# A minibinder against an HD family hydrolase

The target is an HD family hydrolase.

Target sequence: MSFIQTLSGKHFDYLNAQTDDVDIEDIATALSNICRFAGHLPEFYSVAQHSVLCSQIVPQEYAFEALMHDAAEAYCQDIPAPLKRLLPDYRRIETLVDDLIRSKFGLPLHQSDLVKYADLTMLATERRDLEIDDGTPWLILEGVPASDLIQVVPLRPGQAYGLFMKRFNELSEARQ

Starting binder: SNLEDMSISELQHEVFRMFDEVFKAPEEEQREAAKEMLERLKEMRKESKNRRQRSFLKHMIRIAEKMLEEIEEEEEEEKQ

Predicted starting complex, target first:
Amino acid sequence: MSFIQTLSGKHFDYLNAQTDDVDIEDIATALSNICRFAGHLPEFYSVAQHSVLCSQIVPQEYAFEALMHDAAEAYCQDIPAPLKRLLPDYRRIETLVDDLIRSKFGLPLHQSDLVKYADLTMLATERRDLEIDDGTPWLILEGVPASDLIQVVPLRPGQAYGLFMKRFNELSEARQ
Amino acid sequence: SNLEDMSISELQHEVFRMFDEVFKAPEEEQREAAKEMLERLKEMRKESKNRRQRSFLKHMIRIAEKMLEEIEEEEEEEKQ
């Protein structure tokens, strides 16, 4: 069996999925229930909230891409990079899912450099605000300042879902 | 100078506005607009004494250089 059932009742088949099997409400639901940092936090902090915050610290042209940059995790989970590097078959499947989602929502095939930088900025900001900085330097964050405009205050899943859907609707309307 | 008084977030918003202005420019003007933005970013970095500002601007300069390279590659491919 190569499919999972989503909350909307769709059967998402990892081998055969089409764009019609992808639903933004399923994505927002899943991302709001997935904790960042593989759950190694003193309290819950979702991928959905992270995605909204990323969308707020990029040029306007990149905001929708930033919001959606982790959408494949709705189907593939948020796997830590060190573990992902050991799992080439997972990475291949994750890429196929990401390509499908990017196709459905009209996103660039490859992640833009400004979205990558926003993701690093949010990582630095989350490290500052979520009590996960033990003083050890992270080389990936070298020269990347945390945001002065964002204070990360973790939201519960339902609040994060609402925030994600509101942001999605705002940015989708701006693109029309 | 204005740079010495800016927070990192204020600098980010100013630089991000510059990127948006390049994309709003007519397509035939975008290469020149990107060049002007790149030169402005370099000037801002030379004027900045703040280590965090200089590091942020270094990243933005690299991104702008890559953007300009991609525009120039697309124009070269269209000639072929």

Every structure and outcome here is a computed prediction, with nothing measured in a lab.

## Helix 1 and the target's Pro59 loop

Trial 1, D20W+F23N, is computed to be unfavorable, so the starting design remains the reference. There, binder Asp20 rests on target Pro59 and hydrogen-bonds to the backbone of Gln60 and Glu61, while binder Phe23 lies against Glu61. The variant cannot be placed reliably. A bulky indole probably suits this polar spot poorly, though either substitution could be responsible.

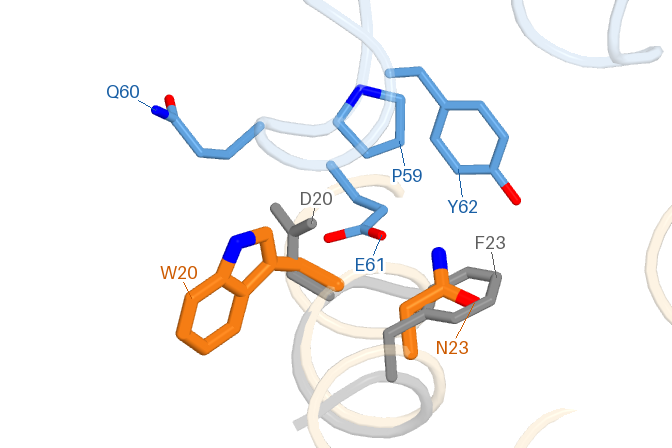
D20W+F23N overlaid on the reference pose near target Pro59, Gln60 and Glu61, with old side chains gray, new ones orange and target residues blue. Dashes in these pictures mark polar contacts in a single prediction; only those that persist from model to model count as bonds in the text.

In trial 2, I8G+F16Y is computed to be favorable and becomes the reference. Binder Tyr16 keeps phenylalanine's packing on target Ile57, Val58 and Pro59 and adds a hydrogen bond to the Ile57 backbone. Binder Gly8 gives up isoleucine's contact with target Pro145. The added hydroxyl is a plausible source of the gain, but it is not tested alone.

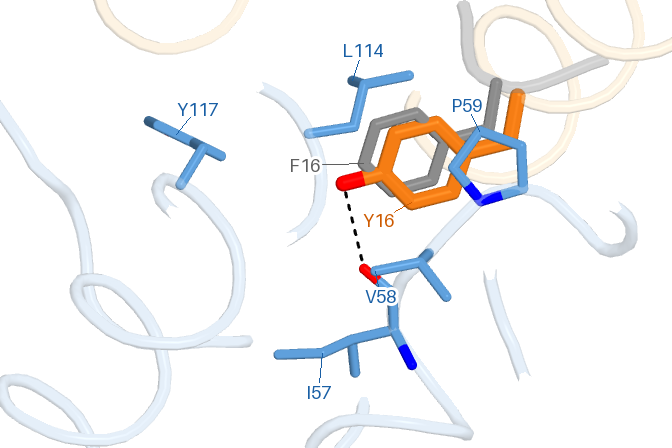
F16Y beside target Ile57, Val58 and Pro59.

## Helix 3 and the edges of helix 1

Trial 3 pairs S55V+H59Q, is computed to be unfavorable, and is dropped. Binder Ser55 and His59 both hydrogen-bond to the backbone of target Gly143, and His59 also leans on Tyr117. Valine's side chain cannot make such a bond, which may matter, but the variant's position is too uncertain to tell.

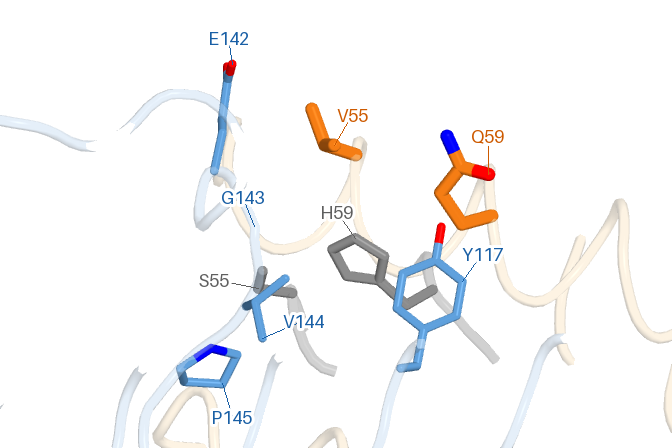
S55V+H59Q near target Tyr117 and Gly143.

For trial 4, G8A+F23G, the computed effect is neutral and the reference stands. Binder Ala8 sits more fully against target Asp148, while Gly23 loses the ring's contact with Glu61. Unless the effects cancel, Phe23 contributes little, which points toward D20W as the problem in trial 1.

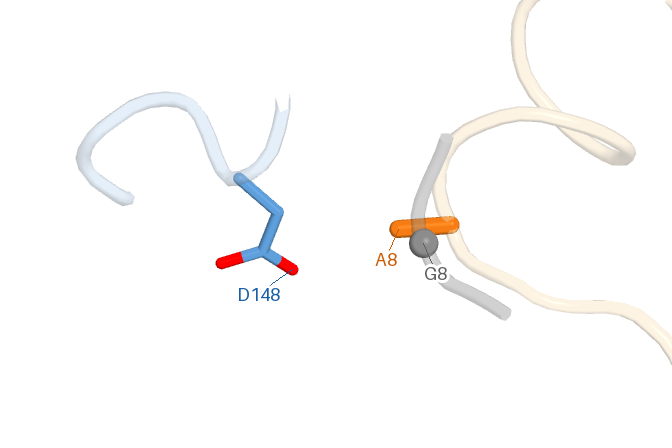
G8A next to target Asp148.

Trial 5, S9A+H13W+M60Y+K66R, is computed to be strongly unfavorable and is discarded. In the reference, binder Ser9 and His13 touch target Leu149, binder Met60 packs on target Leu114 and Tyr117, and binder Lys66 forms a salt bridge with target Asp113. No dependable pose remains. Two larger aromatic side chains may crowd the interface, but the four substitutions cannot be separated.

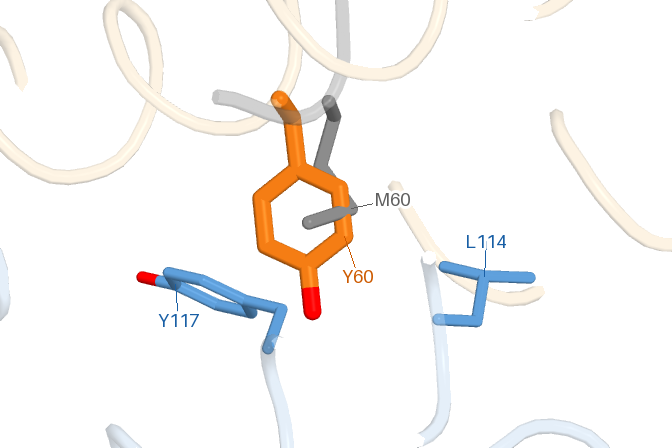
M60Y beside target Leu114 and Tyr117.

With R52Q+S55I+H59Q, trial 6 is computed to be favorable, giving a new reference. Binder residue 52 trades contacts with target Pro145, Ala146 and Asp148, including a salt bridge, for a hydrogen bond to the Gly143 backbone. Binder Ile55 packs on target Glu142 and Gly143, and binder Gln59 hydrogen-bonds to target Tyr117. Gln52 may take over the bonding role of Ser55, freeing position 55 for packing. H59Q also appears in trial 3, so its company evidently matters. Tyr16 loses its hydrogen bond, suggesting that bond is dispensable.

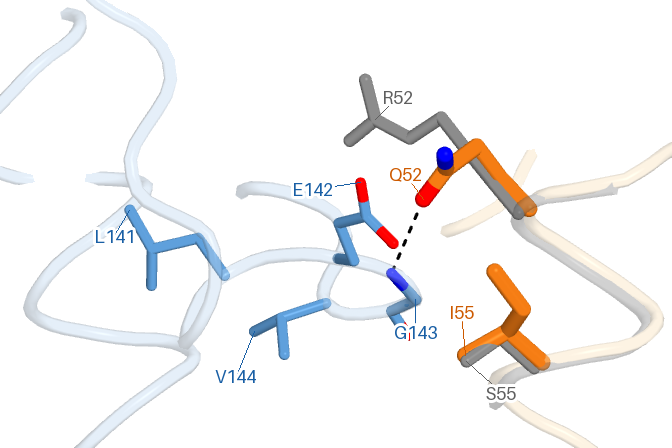
R52Q+S55I near target Glu142 and Gly143, with the old binder overlaid on the new pose.

## The surfaces around target Leu114 and Tyr117

G8I+F19R, in trial 7, is computed to be very unfavorable and is not kept. Binder Gly8 only grazes target Pro145, whereas binder Phe19 covers target Pro59 and Leu114. The variant has no credible placement. Since the starting design accommodates Ile8, the likelier cause is putting a charged arginine on a hydrophobic patch.

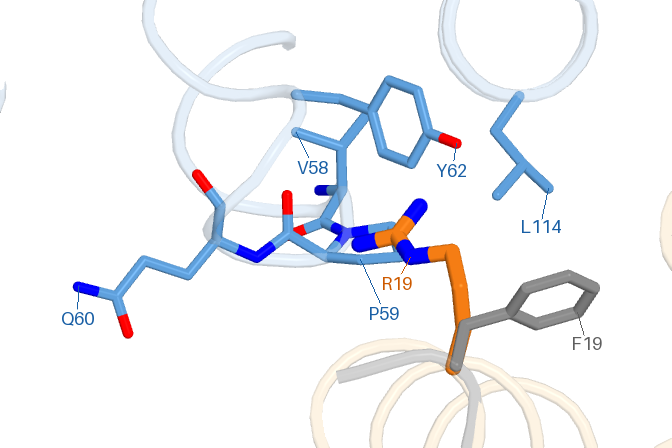
F19R overlaid on the reference pose near target Pro59 and Leu114.

Trial 8, Q12L+Q52N+I55V+E75L, is computed to make no real difference, leaving the reference in place. Binder Leu12 exchanges glutamine's hydrogen bond to target Thr121 for packing on Tyr117 and Thr121, and still touches Pro145. The shorter binder residues Asn52 and Val55 lose the Gly143 hydrogen bond and the Glu142 contact, respectively. Binder residue 75 makes no lasting contact. Gains and losses may offset each other.

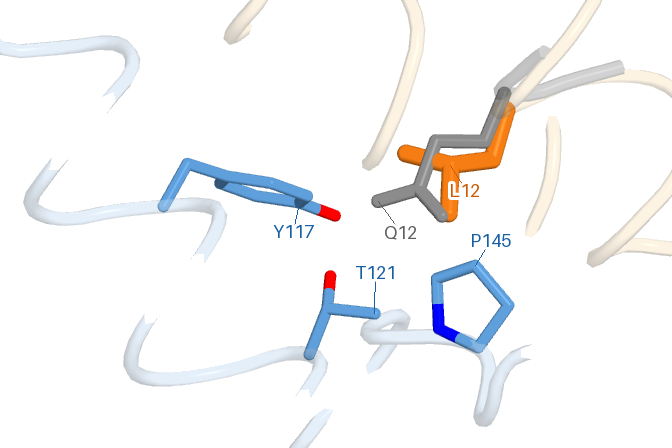
Q12L among target Tyr117, Thr121 and Pro145.

In trial 9, Q12L+F56Q is computed to be favorable and is carried forward. Binder Leu12 packs on target Tyr117 and Pro145, two rings that suit a nonpolar side chain. Binder residue 56 keeps touching target Gly143 but moves from Tyr117 to Pro145. Leucine may fill space that phenylalanine vacates, so the pair could work together. The gain comes despite the loss of binder Lys66's salt bridge.

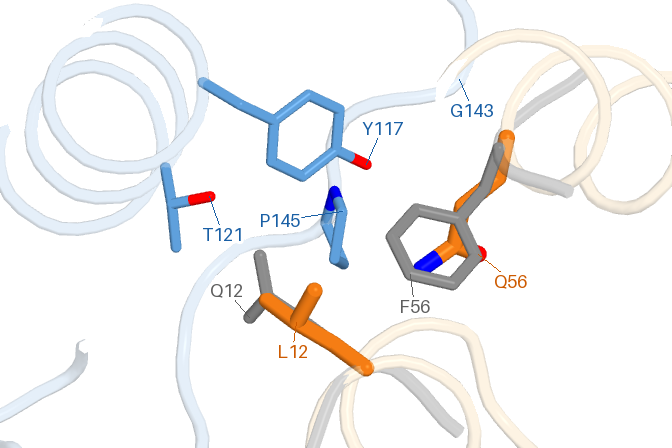
Q12L+F56Q near target Tyr117, Gly143 and Pro145.

Trial 10 tries Y16H+F23A, which is computed to be strongly unfavorable and is set aside. Binder His16 still touches target Ile57, Val58 and Pro59 but no longer reaches Leu114. Binder Ala23 keeps target Glu61 and loses Tyr62. The binder also shifts, pulling its Ser9 off target Asp148 and its Leu12 off Tyr117. Because trial 4 tolerates glycine at 23, the smaller, more polar ring at 16 is the main suspect.

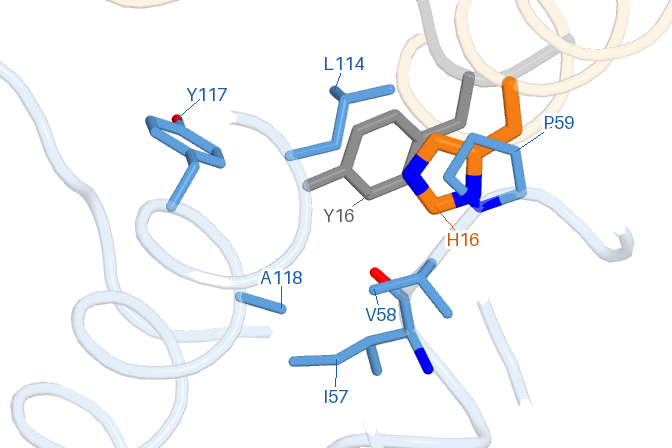
Y16H beside target Ile57, Val58, Pro59 and Leu114.

## The target's Gly143 loop and the polar rim

Trial 11, S7T+H13Q+Q56M+E77A, is computed to be favorable and becomes the reference. Binder Thr7 gains a hydrogen bond to target Asp148, while binder residue 13 loses its own but stays against Leu149. Binder Met56 touches target Gly143 and Pro145 just as glutamine does, and Ala77 has no stable target contact. Binder Lys66 regains its salt bridge, and Met60 its contact with target Leu114. No single change clearly explains the gain.

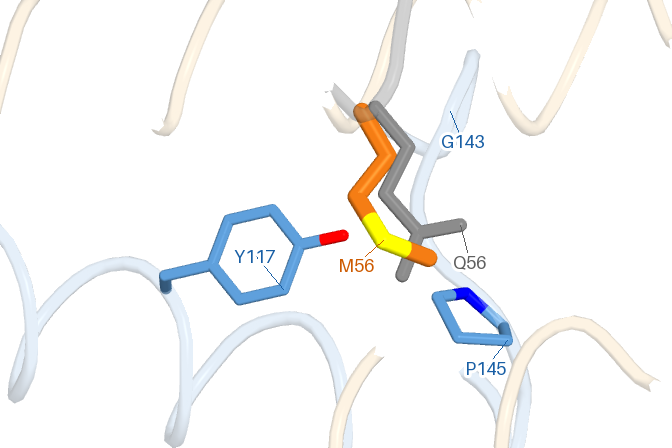
Q56M near target Gly143 and Pro145.

L12Y+D20R+R51S+Q59L, trial 12, is computed to be highly unfavorable, so the reference holds. The variant has no trustworthy pose. Tyrosine may be too large for binder Leu12's place against target Tyr117 and Pro145. The other substitutions replace three polar partners of the target: Asp20, bonded to the Gln60 backbone, Arg51, salt-bridged to Glu142, and Gln59, bonded to the Glu142 backbone. Any of these could contribute.

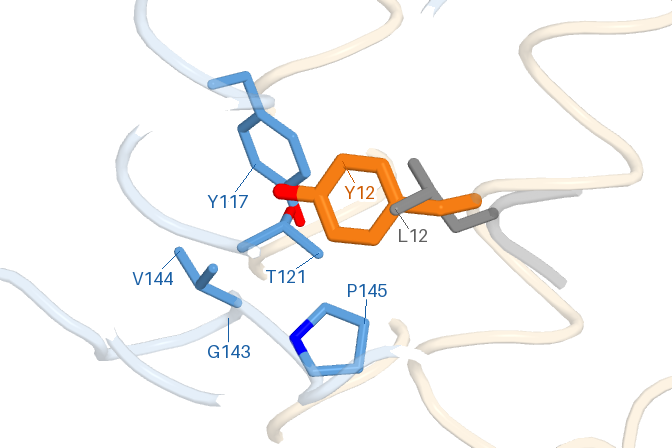
L12Y overlaid on the reference pose near target Tyr117 and Pro145.

Trial 13, D5A+K66N, is computed to be neutral and is not adopted. Binder residue 5 has no consistent target contact either way. Binder Asn66 replaces the salt bridge to target Asp113 with a hydrogen bond, suggesting that a positive charge is optional here.

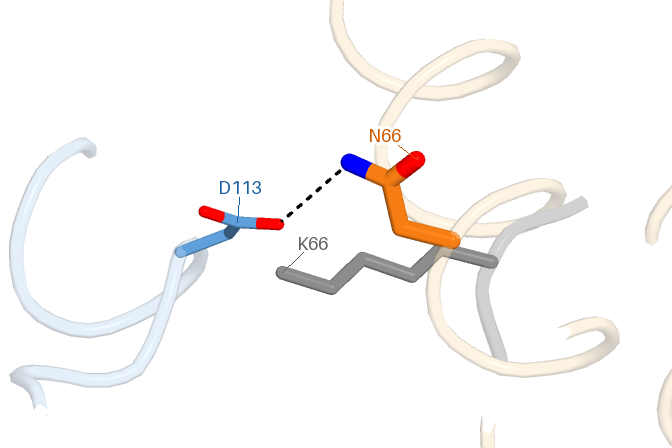
K66N next to target Asp113.

In trial 14, E10D+L12I+D20L+R51E is computed to be strongly unfavorable and is dropped. Again the binder cannot be placed reliably. Its Glu10 only brushes target Asp148, and isoleucine changes the shape presented to target Tyr117 and Pro145. Binder Leu20 has no side-chain group to bond with the target backbone, and binder Glu51 would face the like-charged target Glu142. Those last two are plausible causes, though neither is isolated.

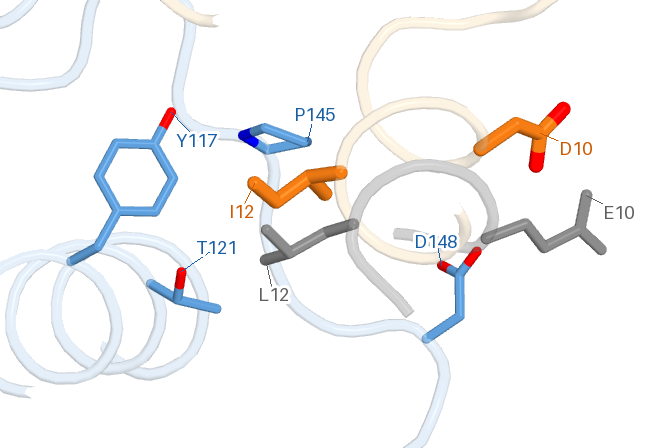
L12I+E10D near target Tyr117, Pro145 and Asp148.

Trial 15, V22I+M56Q+R62K+E74A, is computed to be favorable and is kept. Binder Gln56 retains methionine's contacts with target Gly143 and Pro145, binder Lys62 just reaches target Asp113, and binder residues 22 and 74 make no lasting contact. Binder Tyr16 regains target Leu114 and binder Phe19 gains target Pro59 and Tyr62, while the Thr7 hydrogen bond and Lys66 salt bridge disappear. Better seating of helix 1 may explain the result. Swaps at 56 accompany gains in both directions, so neither glutamine nor methionine is clearly preferred.

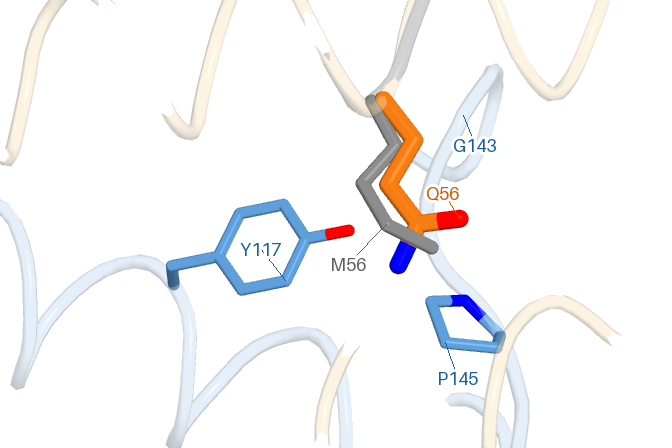
M56Q near target Gly143 and Pro145.

## What the target wants

The trial 15 design is the best overall, with a confidently predicted interface computed to be far more favorable than the start.

Final binder: SNLEDMTGSELLQEVYRMFDEIFKAPEEEQREAAKEMLERLKEMRKESKNRQQRIQLKQMIKIAEKMLEEIEEAEEAEKQ

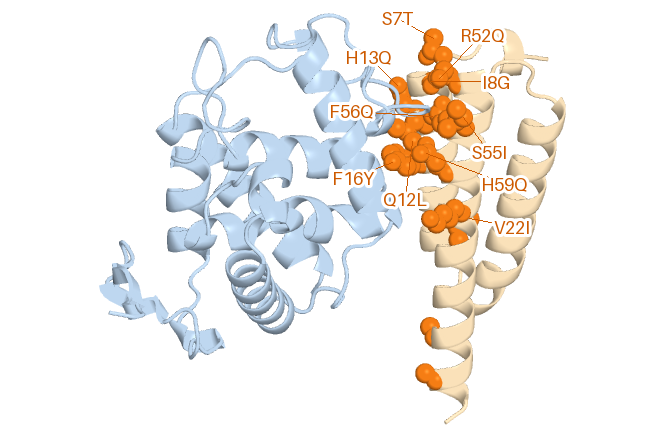
The final complex, with the target pale blue, the binder pale orange and side chains that differ from the start as orange spheres.

On binder helix 1, the predictions favor large aromatics, Tyr16 and Phe19, over the target's Ile57, Val58, Pro59 and Leu114 patch, and a medium nonpolar Leu12 against target Tyr117 and Pro145. Small polar side chains flank them, with Ser9 bonding to the target's Asp148 backbone and Asp20 to its Gln60 backbone.

On helix 3, they favor a positive Arg51 opposite target Glu142, Gln52 bonding to the Gly143 backbone, and Ile55 and a flexible residue 56 packing on that loop. Binder Gln59, Met60 and Ile63 cover target Tyr117. Positions 23 and 66 appear forgiving.

The predictions argue against histidine at 16, arginine at 19, replacing Asp20 or Arg51, and larger aromatics at 12, 13 or 60. Each of these comes bundled with other substitutions, so the individual warnings remain inferences.